Tuning a minibinder against CTP pyrophosphohydrolase

The starting design is a 76-residue minibinder that lays its fifth strand alongside a strand of its target, CTP pyrophosphohydrolase from Micrococcales. All structures and binding outcomes here are computed predictions, not measurements.

Target sequence: MTIPTEPTPPSPTTDAPRAPRHLQPGDGWVECTCGRRHWGLAGAAGLLVARRGEDGRVSHVLLQHRATWSDQGGTWGVPGGAIHPDETPEQGALREAHEEAGVDPALVTIVGDRVLDHGPWRYTTVLAEVVPGAHLEARATDAESLEIAWVAVEDVTSLPLLDAFRDAWPELVGRFAEVA

Starting binder: MKIFIKDNKIILEIEKGKKLFRAEYNLDRRDGRILELLIYDIKGNEKDLILSMFVEIESLSDMKETFLKKIKRYSN

Computed backbone of the complex, before any changes:
């Protein structure tokens, strides 16, 4: 039985793991009082990376088009996954973004976060910006991600978004400073 | 649309809305018919990588169609 590596709120009735991997510390399902199961024994984290345009406003965010066989497959969200028990949410988000999208942690600056706290489980979306002048190249690392793309902020809501990300998006985008 | 081969890549370039886009289908990073596709926004001497995917491609026509489809949201 394989365990999915991507952060997503699963259906309460699904316990069918996906692609085979070596289990890592923190891999596992948590039963939640919300009536769903969530992936990550120590919670989960993802990295929302923003890039600013010439006017100093956030113009694009880095999104991942998730593989169709994953939980809520075929939706868009941020790179992320289960936190290792010895990691902070920031460390987990940076590690997952590097592994899934090749984001070099030296080329981004952490500027905030947002915590979705369900009591027994939590998901932290870590907010980051590309260091001014840096040439950050984010790429799909294998065929498990359908696509890695810079998406204009005005286009984000037109994509089929992961439920939790869609719900959080207005708050997430609003937490970036209006002008850098 | 300009099409050429360089460094084991099939490269397509097109201008849309005052922007120059480049698709690179990387033949070194293939698994069967699945190819790495990188799409850049070319700004003078700089290449800005805006999209990366692995895509199943059967023909040059598929390459052109995929490229045009993917740059749609970047063409103002």
């Amino acid at each position: 039985m394989t365990i999915p590596t991507e952060p997503t709120p699963p259906s309460p009735t699904t316990d069918a793991p996906r692609a085979p991997r070596h289990l890592q510390p923190g891999d596992g399902w948590v039963e939640c009082t919300c009536g769903r199961r969530h992936w990550g024994l120590a919670g989960a984290a993802g990295l929302l990376v923003a890039r600013r345009g010439e006017d100093g406003r956030v113009s694009h965010v880095l999104l991942q088009h998730r593989a169709t066989w994953s939980d809520q497959g075929g939706t868009w969200g941020v790179p992320g996954g289960a936190i290792h028990p010895d990691e902070t949410p920031e460390q987990g988000a940076l590690r997952e973004a590097h592994e899934e999208a090749g984001v070099d942690p030296a080329l981004v600056t952490i500027v905030g976060d947002r915590v979705l706290d369900h009591g027994p489980w939590r998901y932290t979306t870590v907010l980051a910006e590309v260091v001014p002048g840096a040439h950050l190249e984010a790429r799909a690392t294998d065929a498990e991600s359908l696509e890695i793309a810079w998406v204009a902020v005005e286009d984000v809501t037109s994509l089929p978004l992961l439920d939790a990300f869609r719900d959080a998006w207005p708050e997430l985008v609003g937490r970036f400073a209006e002008v850098a | 649309m300009k099409i050429f081969i360089k460094d084991n890549k099939i490269i397509l370039e097109i201008e849309k809305g005052k922007k120059l886009f480049r698709a690179e289908y990387n033949l070194d990073r293939r698994d069967g018919r699945i190819l790495e596709l990188l799409i850049y926004d070319i700004k003078g001497n700089e290449k800005d990588l805006i999209l990366s995917m692995f895509v199943e491609i059967e023909s040059l026509s598929d390459m052109k169609e995929t490229f045009l489809k993917k740059i749609k949201r970047y063409s103002n």

Binder Ile50 and Ser52 pair backbone to backbone with target Trp150 and Ile148. Binder Leu38 and Leu49 rest against target Arg139, while binder Leu51 and Met53 meet target Glu147. From the binder's helix, Lys70 and Arg73 form salt bridges with that same glutamate. Each trial mutates the baseline, the best binder so far.

1. What do Asn8Gly in a loop and Met53Ala in the pairing strand do? Result: The design ranks better, and both mutations enter the baseline. Position 8 makes no lasting target contact either way, and Ala53 touches target Glu147 as methionine does. Less bulk may suit this spot, but the contacts do not explain the gain.

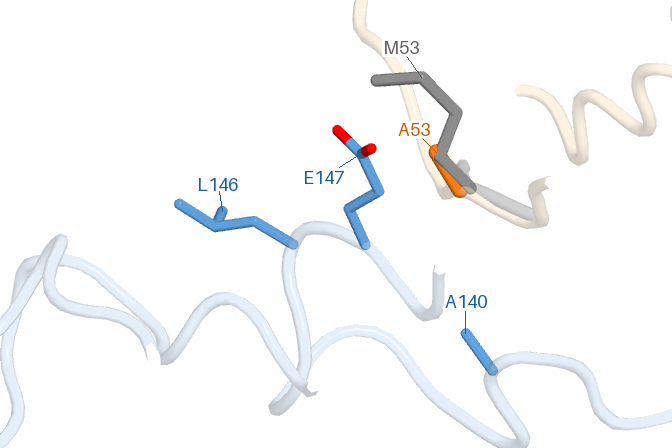
Met53Ala, with the old side chain gray, the new one orange, and target Ala140, Leu146 and Glu147 blue. Here and below, any dashes link polar atoms that lie close in one sampled model; the text counts only contacts that most of the models share.

2. How do Ala53Phe and Lys70Phe fare? Result: They rank far worse. Both original residues contact target Glu147, and the variant has no reliable docked position. Phenylalanine cannot replace lysine's salt bridge, and a ring at 53 may crowd the strand.

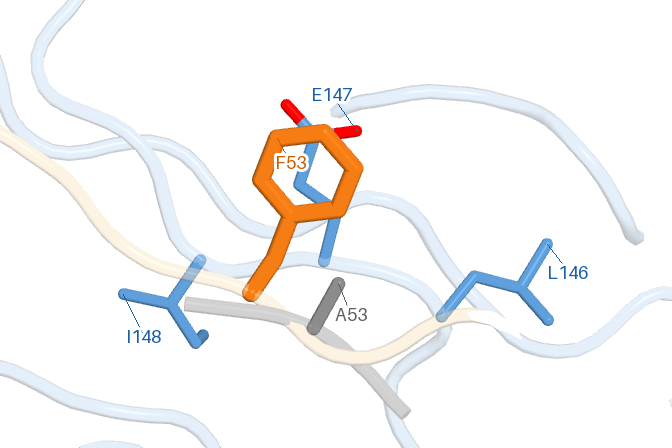
Ala53Phe, overlaid on the baseline pose, near target Leu146, Glu147 and Ile148.

3. What about Arg29Lys in a loop, with Asp48Glu and Ser52Leu in the pairing strand? Result: This combination ranks far worse, with its placement uncertain. In the baseline, Arg29 grazes target Thr141, Asp48 bridges to target Arg51, and Ser52 hydrogen-bonds to the backbone of target Ala140. Leucine, bulkier and lacking serine's hydroxyl, is a plausible cause.

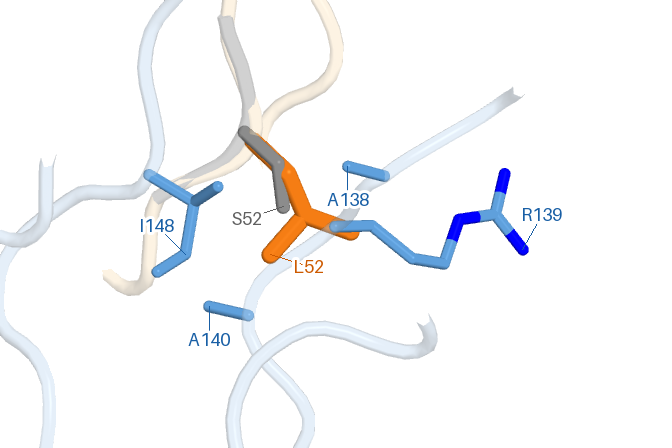
Ser52Leu, overlaid on the baseline pose, near target Arg139, Ala140 and Ile148.

4. What follows from Glu36Gln in the fourth strand and Leu51Glu in the fifth? Result: The variant ranks far worse and finds no dependable pose. Glu36 only brushes target Arg139, whereas Leu51 lies against target Glu147 and Ala149. A new negative charge there probably repels the target's glutamate.

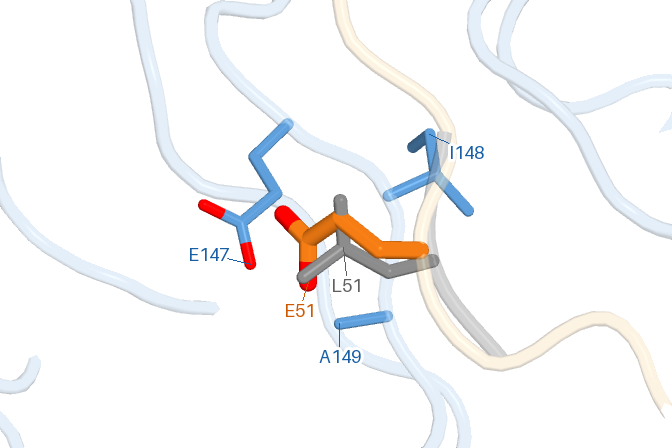
Leu51Glu, overlaid on the baseline pose, near target Glu147 and Ala149.

5. What happens with Arg33Asn, Glu36Asp and Leu51Arg? Result: The design ranks worse. Loop position 33 stays out of contact, and position 36 loses its faint touch. The new arginine forms a salt bridge with target Glu147, but the binder shifts. Although other contacts appear, the bridges from binder Asp48 to target Arg51 and binder Arg73 to target Glu147 break, which may outweigh the gains.

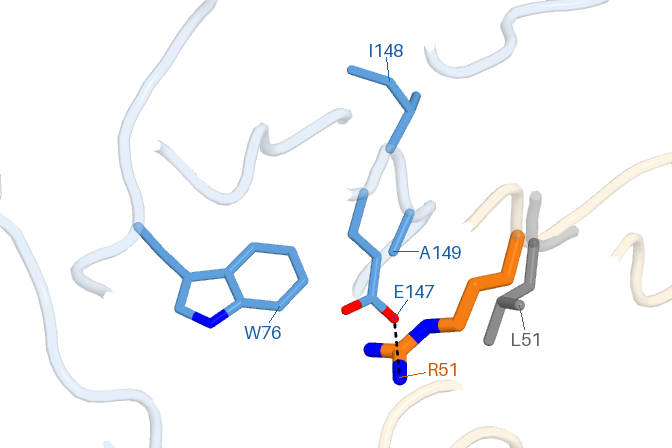
Leu51Arg beside target Trp76, Glu147 and Ala149.

6. How does the pairing strand take Ile50Val and Ala53Pro? Result: The pair ranks far worse, leaving no trustworthy pose. Valine could in principle keep Ile50's backbone bond to target Trp150. Proline, replacing the alanine beside target Glu147, lacks an amide hydrogen and may distort the strand.

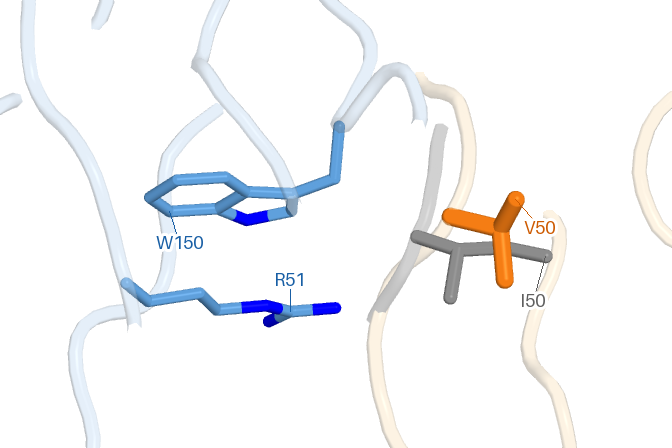
Ile50Val, overlaid on the baseline pose, near target Arg51 and Trp150.

7. What comes of Lys6Glu in the first strand, Glu46Arg in the fifth and Ser75Asp in the terminal loop? Result: The design ranks better, and all three join the baseline. None of the old residues holds a steady target contact, and of the new ones only Arg46 grazes target His135. Elsewhere, binder Leu49 gains contact with target Arg139, and binder Arg73 with target Trp76 and Val151, while losses include binder Asp48's salt bridge. The benefit may be indirect and cannot be assigned to one mutation.

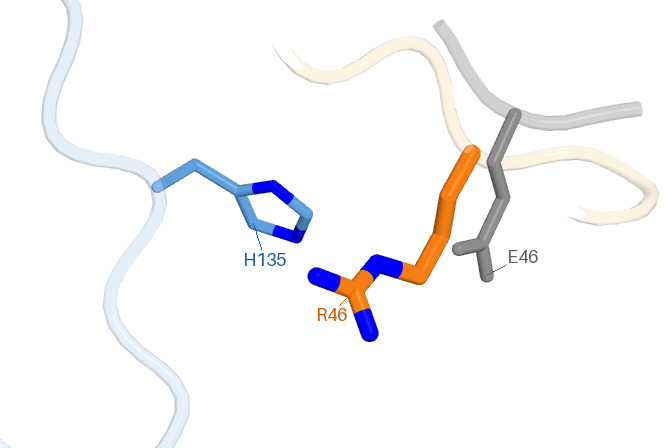
Glu46Arg beside target His135.

8. Where do Leu49Gln and the helix mutation Tyr74Gly leave the design? Result: It ranks far worse. Gln49 adds hydrogen bonds to target Arg51, Ala138 and Trp150 but gives up leucine's contact with target Arg139. Gly74 loses tyrosine's hold on target His60 and Trp150, and the pose moves. The polar bonds apparently cannot repay the lost packing.

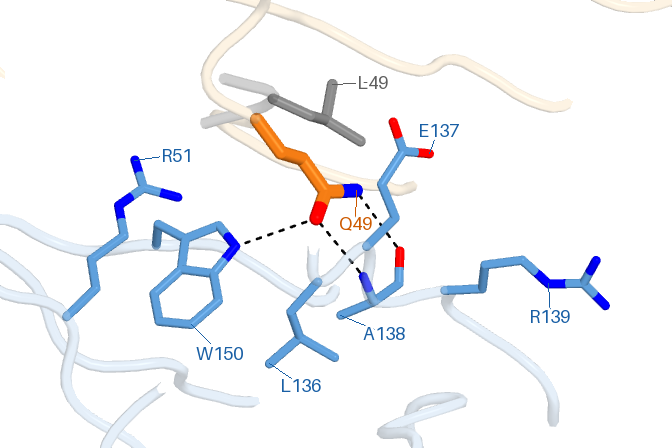
Leu49Gln among target Arg51, Glu137, Ala138, Arg139 and Trp150.

9. What is the effect of Arg46Met, Arg73Glu and Asn76Tyr? Result: Together they rank far worse. Binder Arg73 lies against target Trp76, Val151 and Leu159, bridges to Glu147 and bonds to the backbone of Ala152; glutamate keeps only glancing contacts. At the binder's tip, Tyr76 loses asparagine's hydrogen bond to target Asp155, and Met46 makes no steady contact. The charge reversal at 73 seems the likeliest cost.

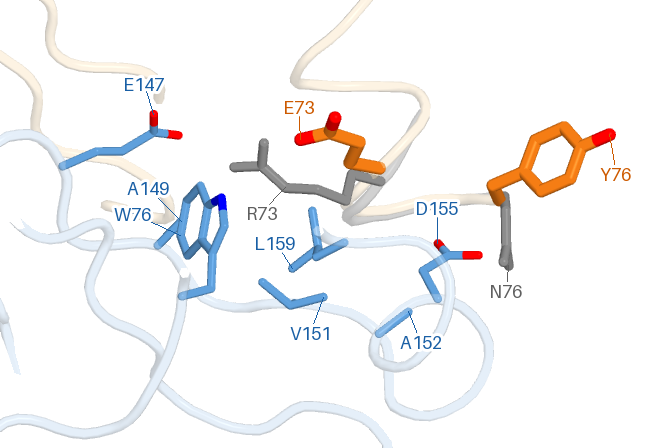
Arg73Glu and Asn76Tyr near target Trp76, Glu147, Asp155 and Leu159.

10. How do the charged mutations Leu49Glu and Ala53Arg compare? Result: They rank far worse, and no convincing pose emerges. Leu49 normally covers target Glu137 and Arg139, and Ala53 touches target Glu147. Opposite charges are available to both new residues, yet nonpolar fit may matter more.

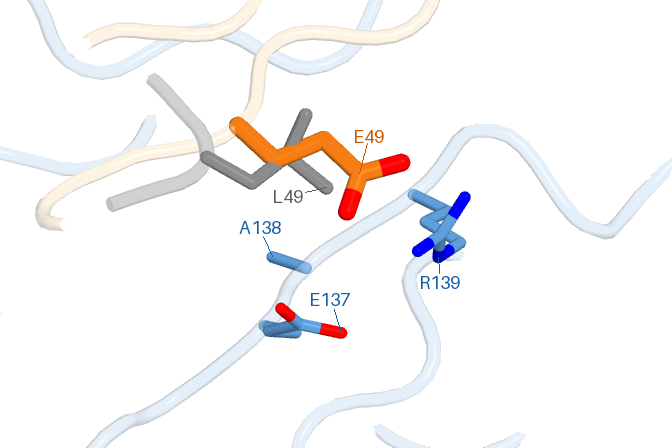
Leu49Glu, overlaid on the baseline pose, near target Glu137 and Arg139.

11. What if the helix carries Lys70Glu and Tyr74Glu? Result: The variant ranks far worse and cannot be placed reliably. The first mutation probably turns attraction to target Glu147 into repulsion. The second removes the ring that rests on target His60 and Trp150.

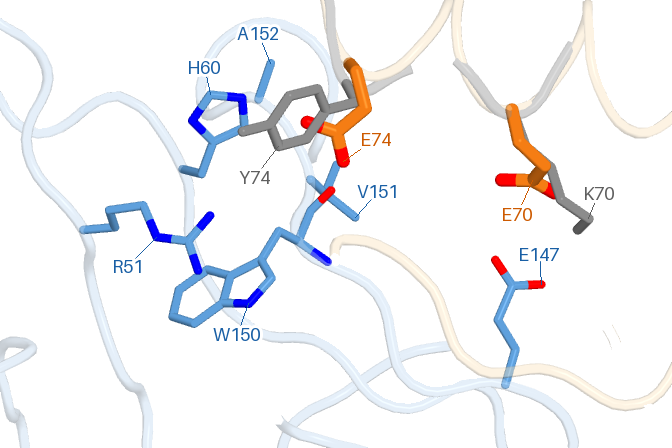
Lys70Glu and Tyr74Glu, overlaid on the baseline pose, near target His60, Glu147 and Trp150.

12. What do Ala53Ile and Tyr74Thr bring? Result: The ranking is far worse, and the docking is uncertain. Isoleucine adds bulk beside target Glu147, while threonine is probably too short to span target His60 and Trp150 as tyrosine does.

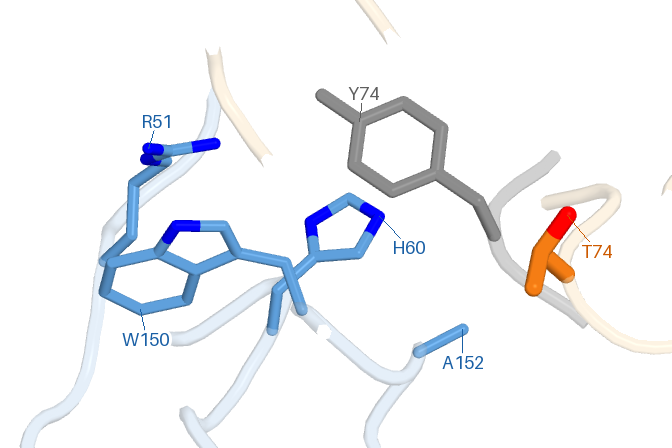
Tyr74Thr, overlaid on the baseline pose, near target His60 and Trp150.

13. How do the neighbors Ser52Ile and Ala53Arg perform? Result: This design ranks far worse, without a credible pose. Both enlarge small residues, one against target Arg139 and Ala140, the other against target Glu147. As in trial 3, losing serine's compact shape and hydroxyl may disrupt the pairing.

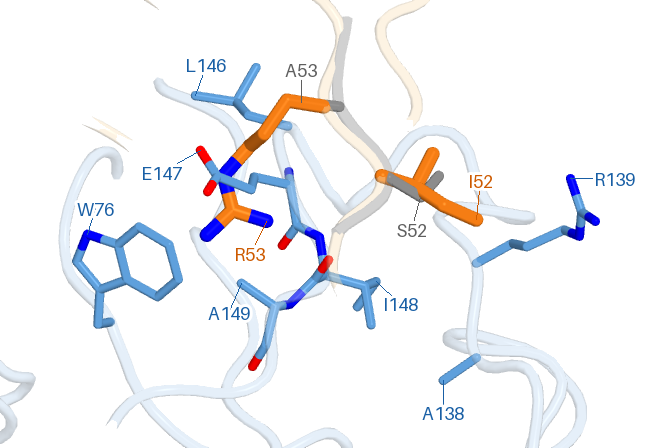
Ser52Ile and Ala53Arg, overlaid on the baseline pose, near target Arg139, Glu147 and Ile148.

14. What about Leu49Ala with Phe54Ile, farther along the same strand? Result: These rank far worse, with no well-defined placement. Alanine offers less surface to target Glu137 and Arg139. Phe54 touches target Ala140 and pairs with the backbone of target Leu146, so packing may suffer at both positions.

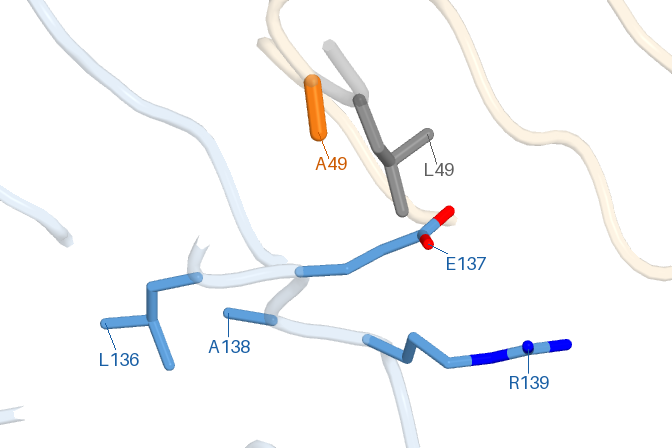
Leu49Ala beside target Glu137, Ala138 and Arg139.

15. How does Leu49His do alongside Lys72His in the helix? Result: The variant ranks far worse. His49 gains hydrogen bonds to target Arg51 and Ala138 but leaves target Arg139, and His72 loses lysine's light touch on target Asp155. The backbone bond from binder Arg73 to target Ala152 also disappears, suggesting a wider disturbance.

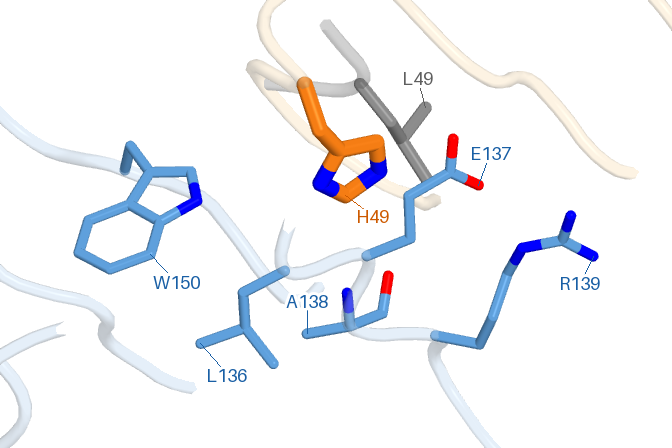
Leu49His beside target Glu137, Ala138 and Arg139.

16. What happens when Leu49Gln accompanies Tyr40Ser in the fourth strand? Result: The pair ranks far worse. Position 40 has no steady target contact before or after, while Gln49 again trades target Arg139 for hydrogen bonds. With binder Tyr74 retained, this points toward leucine's importance, though Ser40 could affect the binder's own fold.

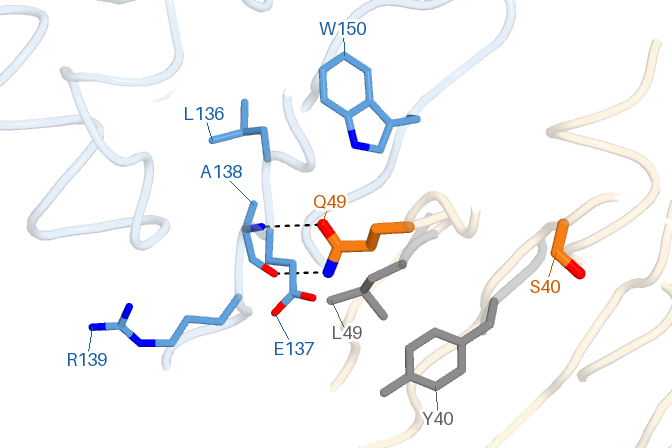
Leu49Gln and Tyr40Ser with target Glu137, Ala138 and Arg139.

17. What do Leu51Tyr and Ala53Lys change? Result: The design ranks far worse. Both positions still touch target Glu147, with tyrosine adding a hydrogen bond and lysine a salt bridge. However, binder Arg73 loses its own bridge to that glutamate, and binder Phe54 loses its backbone bond to target Leu146. As in trial 5, new partners may displace a more useful one.

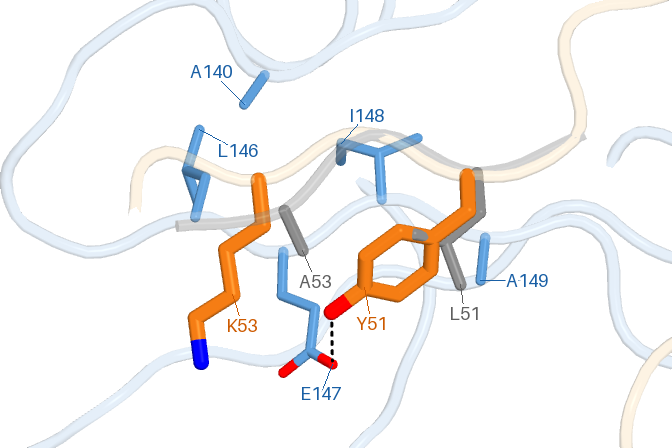
Leu51Tyr and Ala53Lys beside target Leu146, Glu147 and Ala149.

The best design comes from trial 7 and ranks far better than the start, with a confidently predicted interface. It carries Lys6Glu, Asn8Gly, Glu46Arg, Met53Ala and Ser75Asp.

Final binder: MKIFIEDGKIILEIEKGKKLFRAEYNLDRRDGRILELLIYDIKGNRKDLILSAFVEIESLSDMKETFLKKIKRYDN

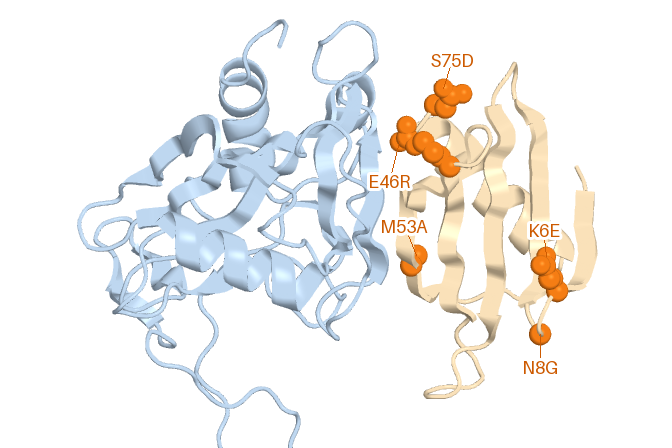
The final complex, with the target pale blue, the binder pale orange and side chains that differ from the start as orange spheres.

The predictions favor a binder strand whose positions 50, 52 and 54 pair with the backbone of target Trp150, Ile148 and Leu146. Along it they favor leucines at 49 and 51, a small hydroxyl-bearing serine at 52, alanine at 53 and an aromatic ring at 54. In the helix, they favor positive Lys70 and Arg73 facing target Glu147, and Tyr74 against target His60 and Trp150. Beyond it, binder Asn76 supplies a hydrogen bond to target Asp155.

They disfavor polar replacements for the leucines, bulk at 52 or 53, proline in the strand, acids at 70, 73 or 74, and extra partners for target Glu147 that cost existing bonds. Because every trial combines mutations, these preferences for individual positions remain inferences.